Shaping a nanobody against a Fluviicoccus cell wall hydrolase

Our target is a cell wall-associated NlpC family hydrolase from Fluviicoccus, possibly a single domain of it: MNFHRMTPRFAVLLLTVLTLFGCATTRASMPHAALLHVTGEEMLISAYGLMGTPYTPGGTSPSEGFDCSGFVRYVLLENGLSLPERSSDEMYRAGWQPVSREALKPGDLVFFQIGRQSRVNHVGIYVGDGQFIHAPARGGAVRVENLSLPYWQAAWSGARRVAAGG

Our binder, a nanobody numbered sequentially along its chain, starts as: QVQLVESGGGSVQPGGSLRLSCVVSGYTYRIYYMGWFRQVPGKGLEWVSGINFDGFAPYYADSVKGRFTISQDNAKNTVYLQMNSLKPEDTAMYYCAARASEPDSPRRKVYWGKGTQVTVSS

A model of the two together, with the target as the first chain:
């Protein structure tokens, strides 16, 4: 006789306890997006810690280098957000909260169309004071740029908020 | 538990100098980044300067470049911010931050100090 099988009533008690934890699911089972309740400032620390990392086409790690979306993806992953999106255009279309240029906060993703492209093809992270950090292009490295420069103003496509509470 | 403690803040006249210190204590496996941020009451957090420990040079915000110098003393687990030619606009609470990992965890975490006040007024 299996004593564990004969005590399924302990399992009912456990289900009651789990139901109580489940009934407190607003506390115990917060969505993955809520786990990114680290402030935009904490995302900035991760991003600034990668300053000077070389640009590498298709790159996704500090050791190999980054392309624009690889840099952003790495920063988000280190702050608890795992993304299925691989490209800047996919990130732009991912359904995060749109943010107007006037409402930017540190940690918001900023998106650009560089050249005569029909889609978003570049992404960075807003760091405050009209500036963003990105992996720029072949031959470059992770660095800060000013949104006020005509090049970036002309390429501007929009922004998205991924940080909770931001 | 990793802890950061800032010191060296205070009040100075415009054109004066201050040197901030940030001492890192507790168990660390590796420090990847240390930097300084500042905040004026009612305003957002502003990045000032940082050191990337993966062999890259120190970095500075444009507003402080040429006036501030960040340095480190690994023997004392300390990062310094030398602030010269101080302006009233530099008045803020200055925070030290680090990105580091602990010995039993490869996950990099962010640690903040409690801040030190800098006031520049005539």
């Amino acid at each position: 006789m299996n004593f564990h099988r004969m005590t399924p009533r302990f399992a009912v008690l456990l289900l009651t306890v789990l139901t109580l934890f489940g009934c407190a699911t607003t506390r115990a089972s917060m969505p993955h997006a809520a786990l990114l309740h680290v402030t935009g400032e904490e995302m900035l620390i991760s991003a600034y810690g990668l300053m000077g990392t070389p640009y590498t086409p298709g790159g996704t790690s500090p050791s190999e280098g980054f392309d624009c979306s690889g840099f952003v993806r790495y920063v988000l992953l280190e702050n608890g957000l795992s993304l299925p999106e691989r490209s800047s255009d996919e990130m732009y279309r991912a359904g995060w909260q749109p943010v107007s240029r006037e409402a930017l906060k540190p940690g918001d993703l900023v998106f650009f169309q560089i050249g005569r492209q029909s889609r978003v093809n570049h992404v960075g992270i807003y760091v405050g004071d009209g500036q963003f950090i990105h992996a720029p292009a072949r031959g470059g490295a992770v660095r800060v740029e000013n949104l006020s420069l005509p090049y970036w103003q002309a390429a501007w496509s929009g922004a998205r908020r991924v940080a909770a509470g931001g | 538990q990793v802890q950061l403690v800032e010191s060296g803040g205070g009040s100075v006249q415009p054109g004066g100098s201050l040197r901030l210190s940030c001492v890192v204590s507790g168990y660390t496996y590796r420090i990847y980044y240390m930097g300084w941020f500042r905040q004026v009451p009612g305003k957002g957090l502003e990045w000032v300067s940082g050191i990337n420990f993966d062999g890259f040079a120190p970095y500075y915000a444009d507003s402080v470049k040429g006036r501030f110098t960040i340095s480190q003393d690994n023997a004392k687990n300390t990062v310094y911010l030398q602030m010269n030619s101080l302006k009233p606009e530099d008045t803020a609470m200055y925070y030290c931050a680090a990105r580091a990992s602990e010995p039993d965890s490869p996950r990099r975490k962010v640690y903040w100090g409690k801040g030190t006040q800098v006031t520049v007024s005539s």

The site includes a helical stretch of the target from Glu41 to Leu50, the loop from Met51 to Pro54, and nearby Pro62, Tyr74, Glu78 and Asp129. Every structure and binding outcome here comes from modelling, not measurement. Each round makes swaps in the nanobody and compares the result with the baseline, the best design so far.

We begin with glycine in place of Asp54 and arginine in place of Phe56, both in CDR2, and aspartate in place of Lys109 in CDR3. The starting design has no reliable pose, so their contacts are unknown. Following these swaps, predicted binding is reduced. The variant has no reliable pose either, leaving the cause open.

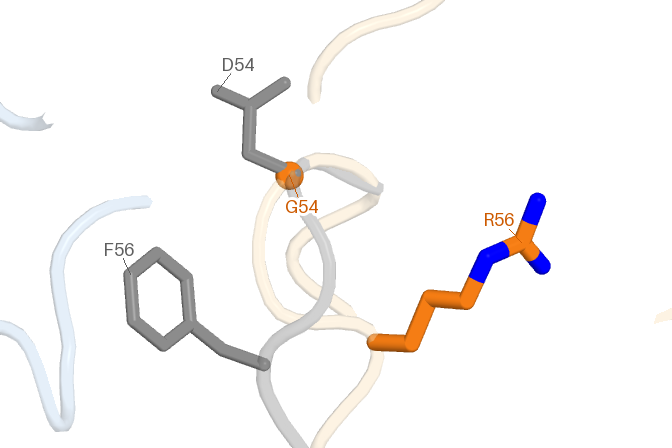
Arginine for Phe56 and glycine for Asp54, the old binder overlaid on the new pose, with old side chains gray, new ones orange and no target residues (otherwise blue) near enough to draw. Dashes in these pictures mark polar contacts in a single prediction; the description keeps to bonds found in a majority of the models.

Round two puts leucine in place of Tyr33 in CDR1 and phenylalanine in place of Asn52 in CDR2, again without known contacts. Next to the baseline, this variant is predicted to bind worse. Both swaps remove polar groups, but no dependable pose tells us whether that matters.

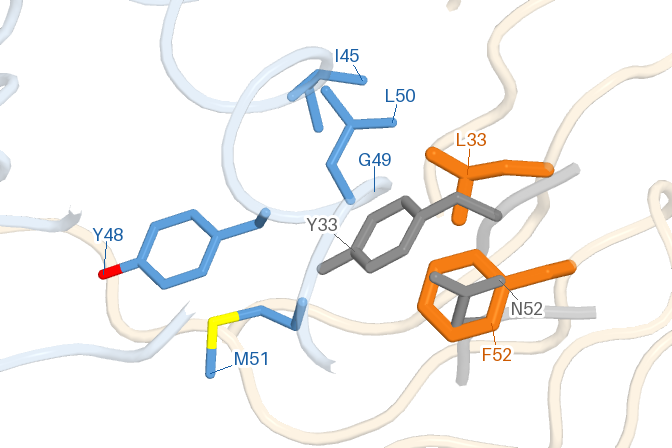
Leucine for Tyr33 and phenylalanine for Asn52, with target Ile45 and Tyr48 through Met51.

Now take isoleucine in place of Tyr33, alone. What happens to predicted binding is that it stays about put. With both designs uncertainly placed, we learn little, and we keep the starting sequence.

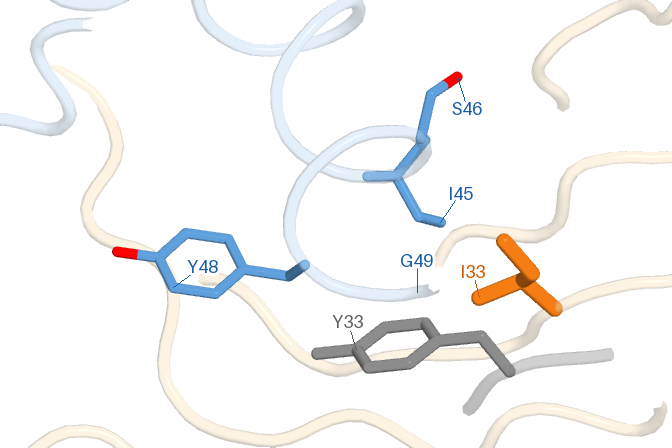
Isoleucine for Tyr33, with target Ile45, Ser46, Tyr48 and Gly49.

Round four has tyrosine in place of Asn52 and, in CDR3, methionine in place of Ala97 and tyrosine in place of Arg99. Expected affinity is compromised. The swaps add bulk, but there is still no trustworthy interface to explain the result.

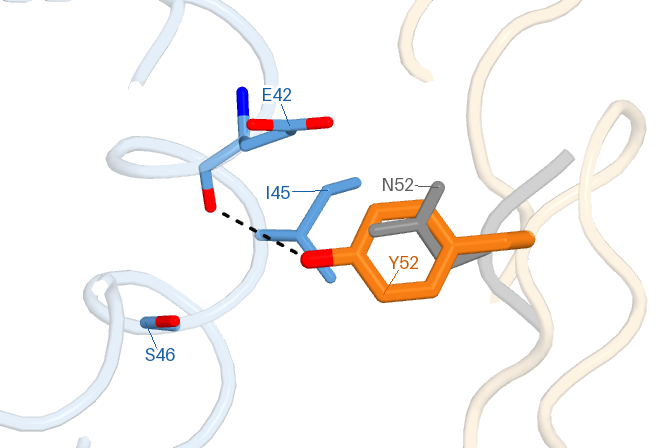
Tyrosine for Asn52, the old binder overlaid on the new pose, with target Glu42, Ile45 and Ser46.

Next come serine in place of Tyr29 in CDR1 and, in CDR2, arginine in place of Gly55 and phenylalanine in place of Tyr59. Following these swaps, predicted binding is enhanced, and all three enter the baseline. A credible pose appears. Arg55 lies against target Gly52 and Thr53 and hydrogen-bonds to the Gly52 backbone, Phe59 rests on target Met51 and Gly52, and Ser29 makes no lasting contact. CDR2 may be anchoring on this loop, though the round cannot divide the credit.

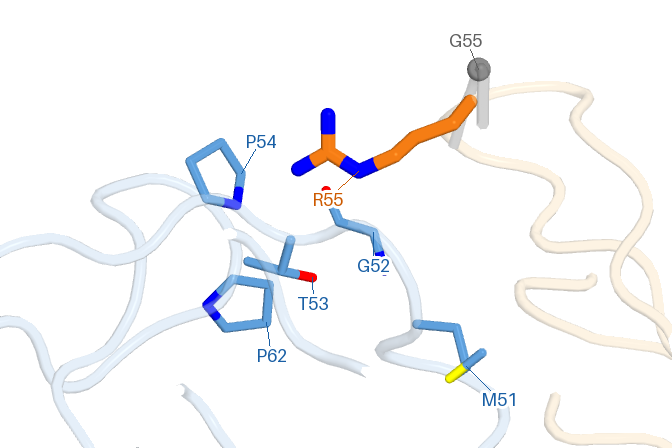
Arginine for Gly55, with target Met51 through Pro54 and Pro62.

Round six puts methionine in place of Tyr33, whose ring now sits against target Ile45, Tyr48 and Gly49. Next to the baseline, this variant is predicted to bind far worse. The pose becomes unreliable. Glycine leaves a flat spot on a helix, which a broad ring probably covers better than a flexible chain.

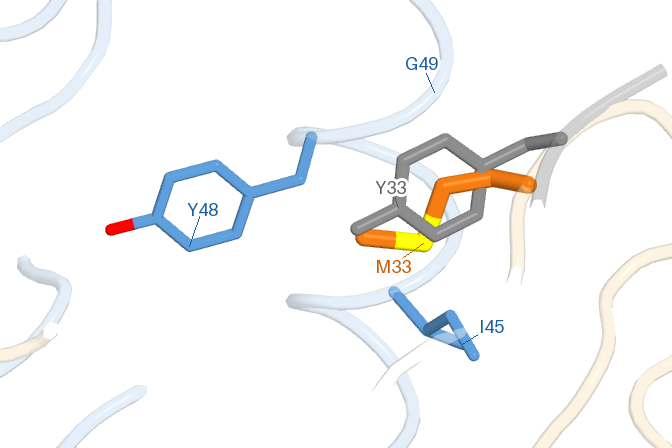
Methionine for Tyr33, with target Ile45, Tyr48 and Gly49.

In CDR3, we try histidine in place of Val110, which touches target Glu42 and Ile45. What happens to predicted binding is that it goes up sharply, and His110 joins the baseline. In a shifted pose, it keeps contact with Ile45 and hydrogen-bonds to target Glu42 and Ser46. Histidine likely suits this partly polar patch because it can both pack and hydrogen-bond, whereas valine only packs.

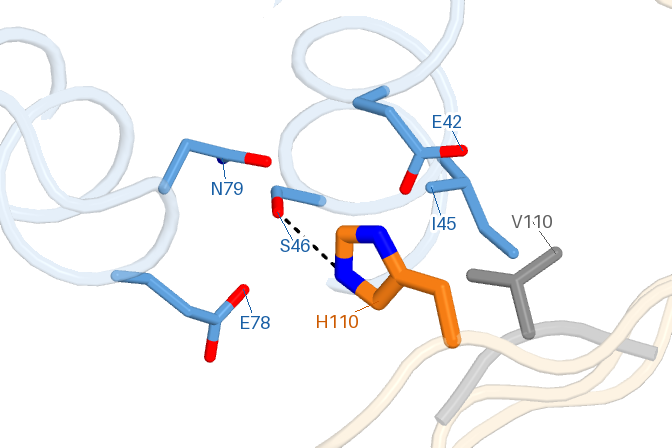
Histidine for Val110, with target Glu42, Ile45, Ser46, Glu78 and Asn79.

Round eight returns tyrosine in place of Phe59, which leans on target Met51. Expected affinity is compromised. Tyr59 hydrogen-bonds to the Met51 backbone and binder Arg108 gains a salt bridge to target Glu78, but the pose moves and Arg55 loses its packing against target Gly52. Accommodating the hydroxyl may cost more than the new bonds repay.

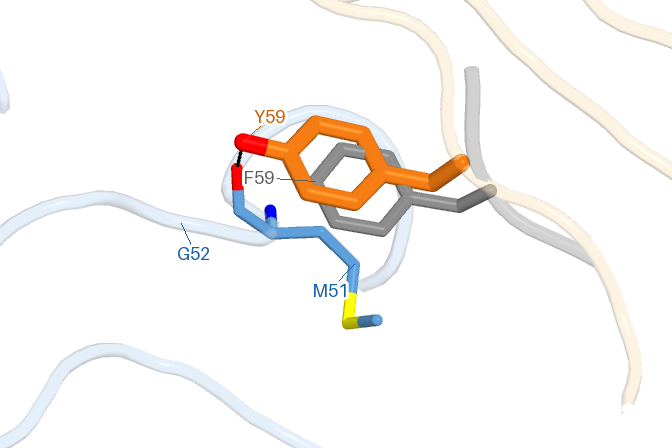
Tyrosine for Phe59, with target Met51 and Gly52.

Now consider threonine in place of Met34, a CDR1 residue with no stable target contact. Following this swap, predicted binding is reduced. Thr34 makes none either, though the pose shifts. This position usually faces a nanobody's core, so a small polar residue may support the loop less well.

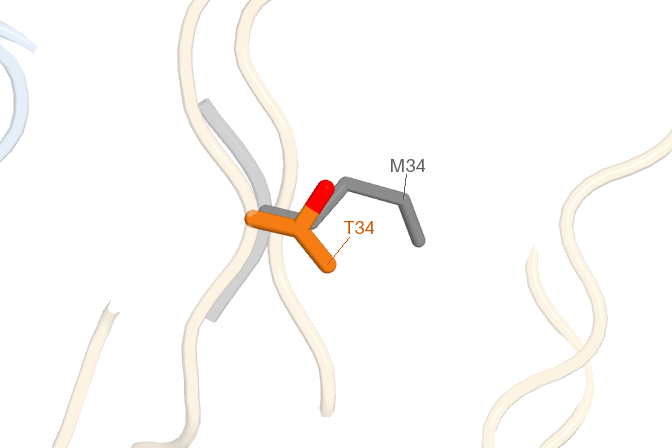
Threonine for Met34, with no target residue near enough to draw.

Round ten puts leucine in place of Phe59, on target Met51, and lysine in place of Arg99, which forms a salt bridge with target Glu78. Next to the baseline, this variant is predicted to bind far worse. Both contacts survive, but as the pose moves, binder Phe37 leaves target Ile45 and Arg55 leaves Gly52. That lost packing may be responsible, though we cannot blame either swap alone.

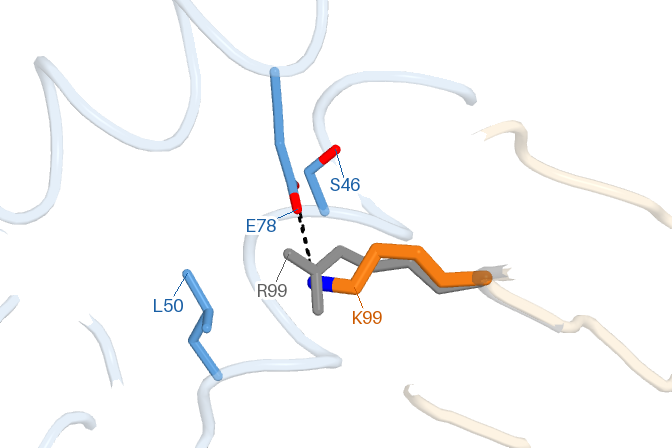
Lysine for Arg99, the old binder overlaid on the new pose, with target Ser46, Leu50 and Glu78.

What about aspartate in place of Arg99, the partner of target Glu78? Predicted binding stays about put, and the baseline stands. Asp99 brings like charges together, and binder Asn52 loses its hydrogen bond to the target's Met51 backbone. However, Arg108 takes up a salt bridge with Glu78 in the shifted pose, which may compensate.

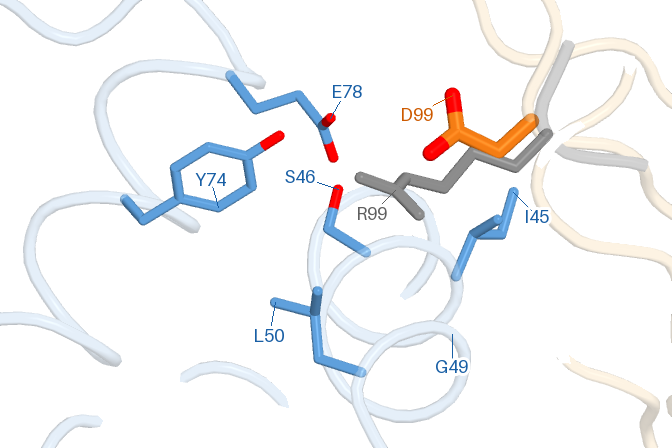
Aspartate for Arg99, with target Leu50, Tyr74 and Glu78 among the residues drawn.

Round twelve combines threonine in place of Met34, away from the target, with tyrosine in place of Phe59, on target Met51. Expected affinity is severely compromised. Thr34 stays out of contact, while Tyr59 touches Met51 and Gly52 without its earlier hydrogen bond. Each swap was unfavorable alone, and their costs appear to accumulate.

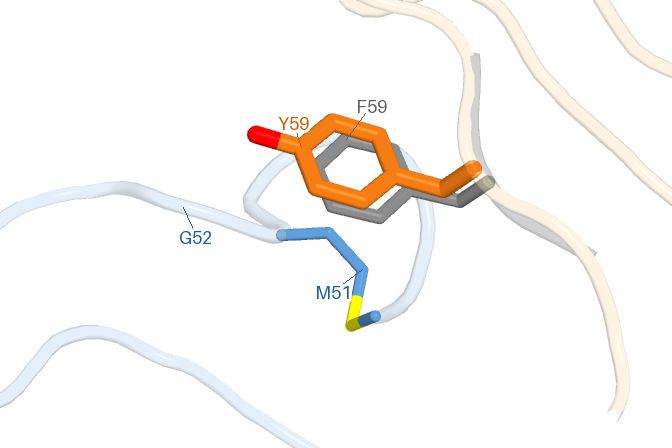
Tyrosine for Phe59, with target Met51 and Gly52.

Next is threonine in place of Pro58, a CDR2 residue without lasting target contact, plus leucine in place of Arg99, paired with target Glu78. Following these swaps, predicted binding is enhanced, and both enter the baseline. Thr58 stays clear of the target, Leu99 only grazes Ile45 and Glu78, and binder Arg108 now packs against Glu78. Position 99 apparently needs no positive charge, but these contacts do not reveal which swap helps.

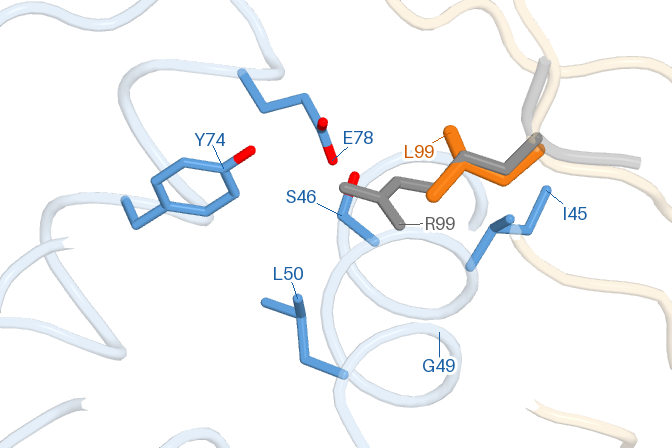
Leucine for Arg99, with target Ile45, Tyr74 and Glu78 among the residues drawn.

Round fourteen has isoleucine in place of Tyr33, lysine in place of Arg55 and valine in place of Phe59. Tyr33 covers the target helix, Phe59 meets Met51 and Gly52, and Arg55 now lies along Thr53 and Pro54, hydrogen-bonding to the Pro62 backbone. Next to the baseline, this variant is predicted to bind far worse. No dependable pose remains, plausibly because helix and loop contacts are disturbed together.

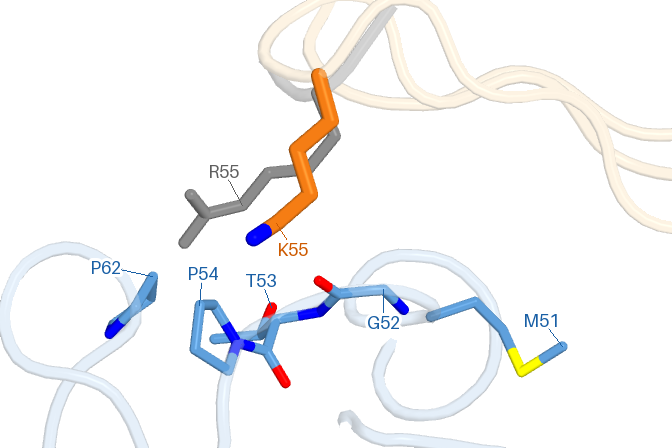
Lysine for Arg55, the variant overlaid on the earlier pose, with target Met51 through Pro54 and Pro62.

Then comes glycine in place of Asp104, a CDR3 residue that holds no target contact. Predicted binding stays roughly put, so we keep aspartate. Gly104 makes no contact either. A pose shift separates binder Phe37 from target Leu44 and binder Leu45 from target Glu41, apparently at little cost.

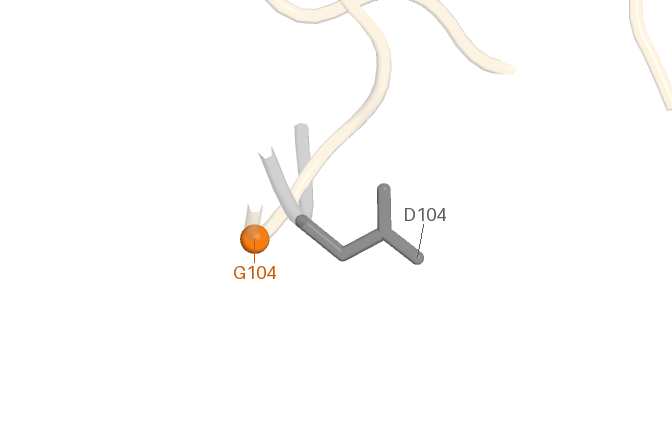
Glycine for Asp104, with no target residue near enough to draw.

Round sixteen puts leucine in place of Met34, still away from the target. Expected affinity is essentially unaltered, and methionine stays. Leu34 makes no steady contact, and binder Leu45 again slips off target Glu41. Leucine probably preserves the hydrophobic bulk that threonine lacked.

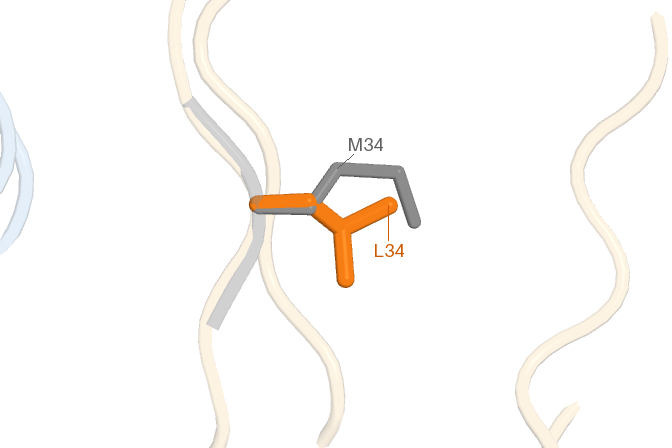
Leucine for Met34, the old binder overlaid on the new pose, with no target residue near enough to draw.

Now take glutamine in place of Tyr33, on the target helix, lysine in place of Phe59, on the target loop, and tyrosine in place of Leu99, which brushes Ile45 and Glu78. Following these swaps, predicted binding is greatly reduced, and the pose becomes uncertain. Trading the packing rings for flexible polar chains is a plausible cause, though Tyr99 may contribute.

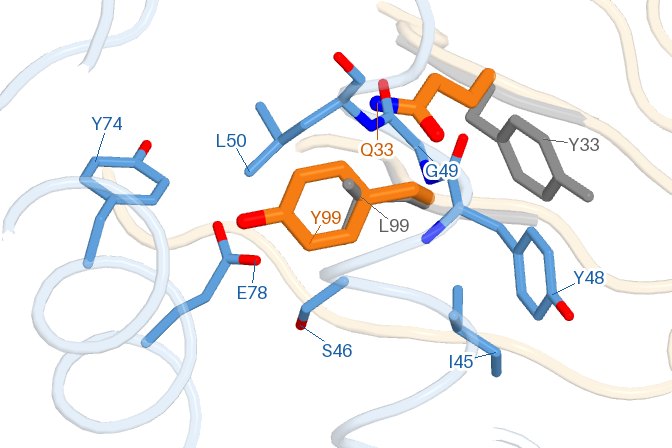
Glutamine for Tyr33 and tyrosine for Leu99, the variant overlaid on the earlier pose, with target Ile45, Tyr48, Gly49 and Glu78 among the residues drawn.

The best design is therefore the one from round thirteen, carrying Ser29, Arg55, Thr58, Phe59, Leu99 and His110. It has a confidently modelled interface and is predicted to bind far better than the start: QVQLVESGGGSVQPGGSLRLSCVVSGYTSRIYYMGWFRQVPGKGLEWVSGINFDRFATFYADSVKGRFTISQDNAKNTVYLQMNSLKPEDTAMYYCAALASEPDSPRRKHYWGKGTQVTVSS

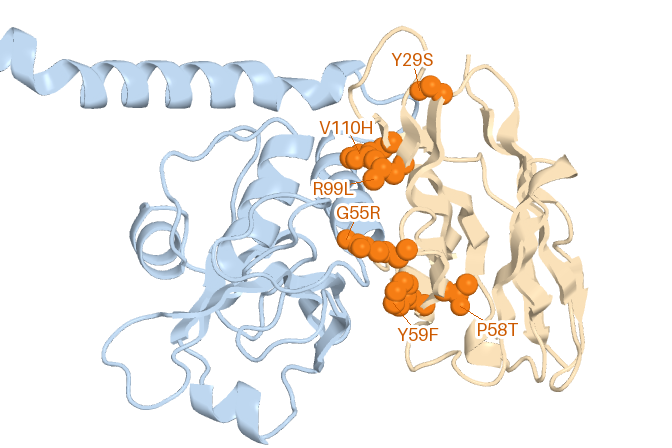
The whole final complex, target pale blue and binder pale orange, with side chains that differ from the start as orange spheres.

So what does this target want? The predictions favor hydrophobic cover around its Ile45 and Tyr48, supplied by the binder's Tyr33, Phe37, Trp47, Ala97 and Trp112. Beside that patch, they favor histidine at binder position 110, packing while hydrogen-bonding to target Ser46. On the target loop, they favor phenylalanine at binder position 59, with Asn52 and Arg55 bonding to the target backbone, although those two were never changed alone. Target Glu78 and Tyr74 are served by the binder's Arg108, so position 99 need not be positive.

The predictions argue against giving up the ring at binder position 33, adding a hydroxyl to Phe59, or putting a small polar residue at 34. Above all, they favor judging the whole interface, since a swap can gain a hydrogen bond and still lower predicted binding.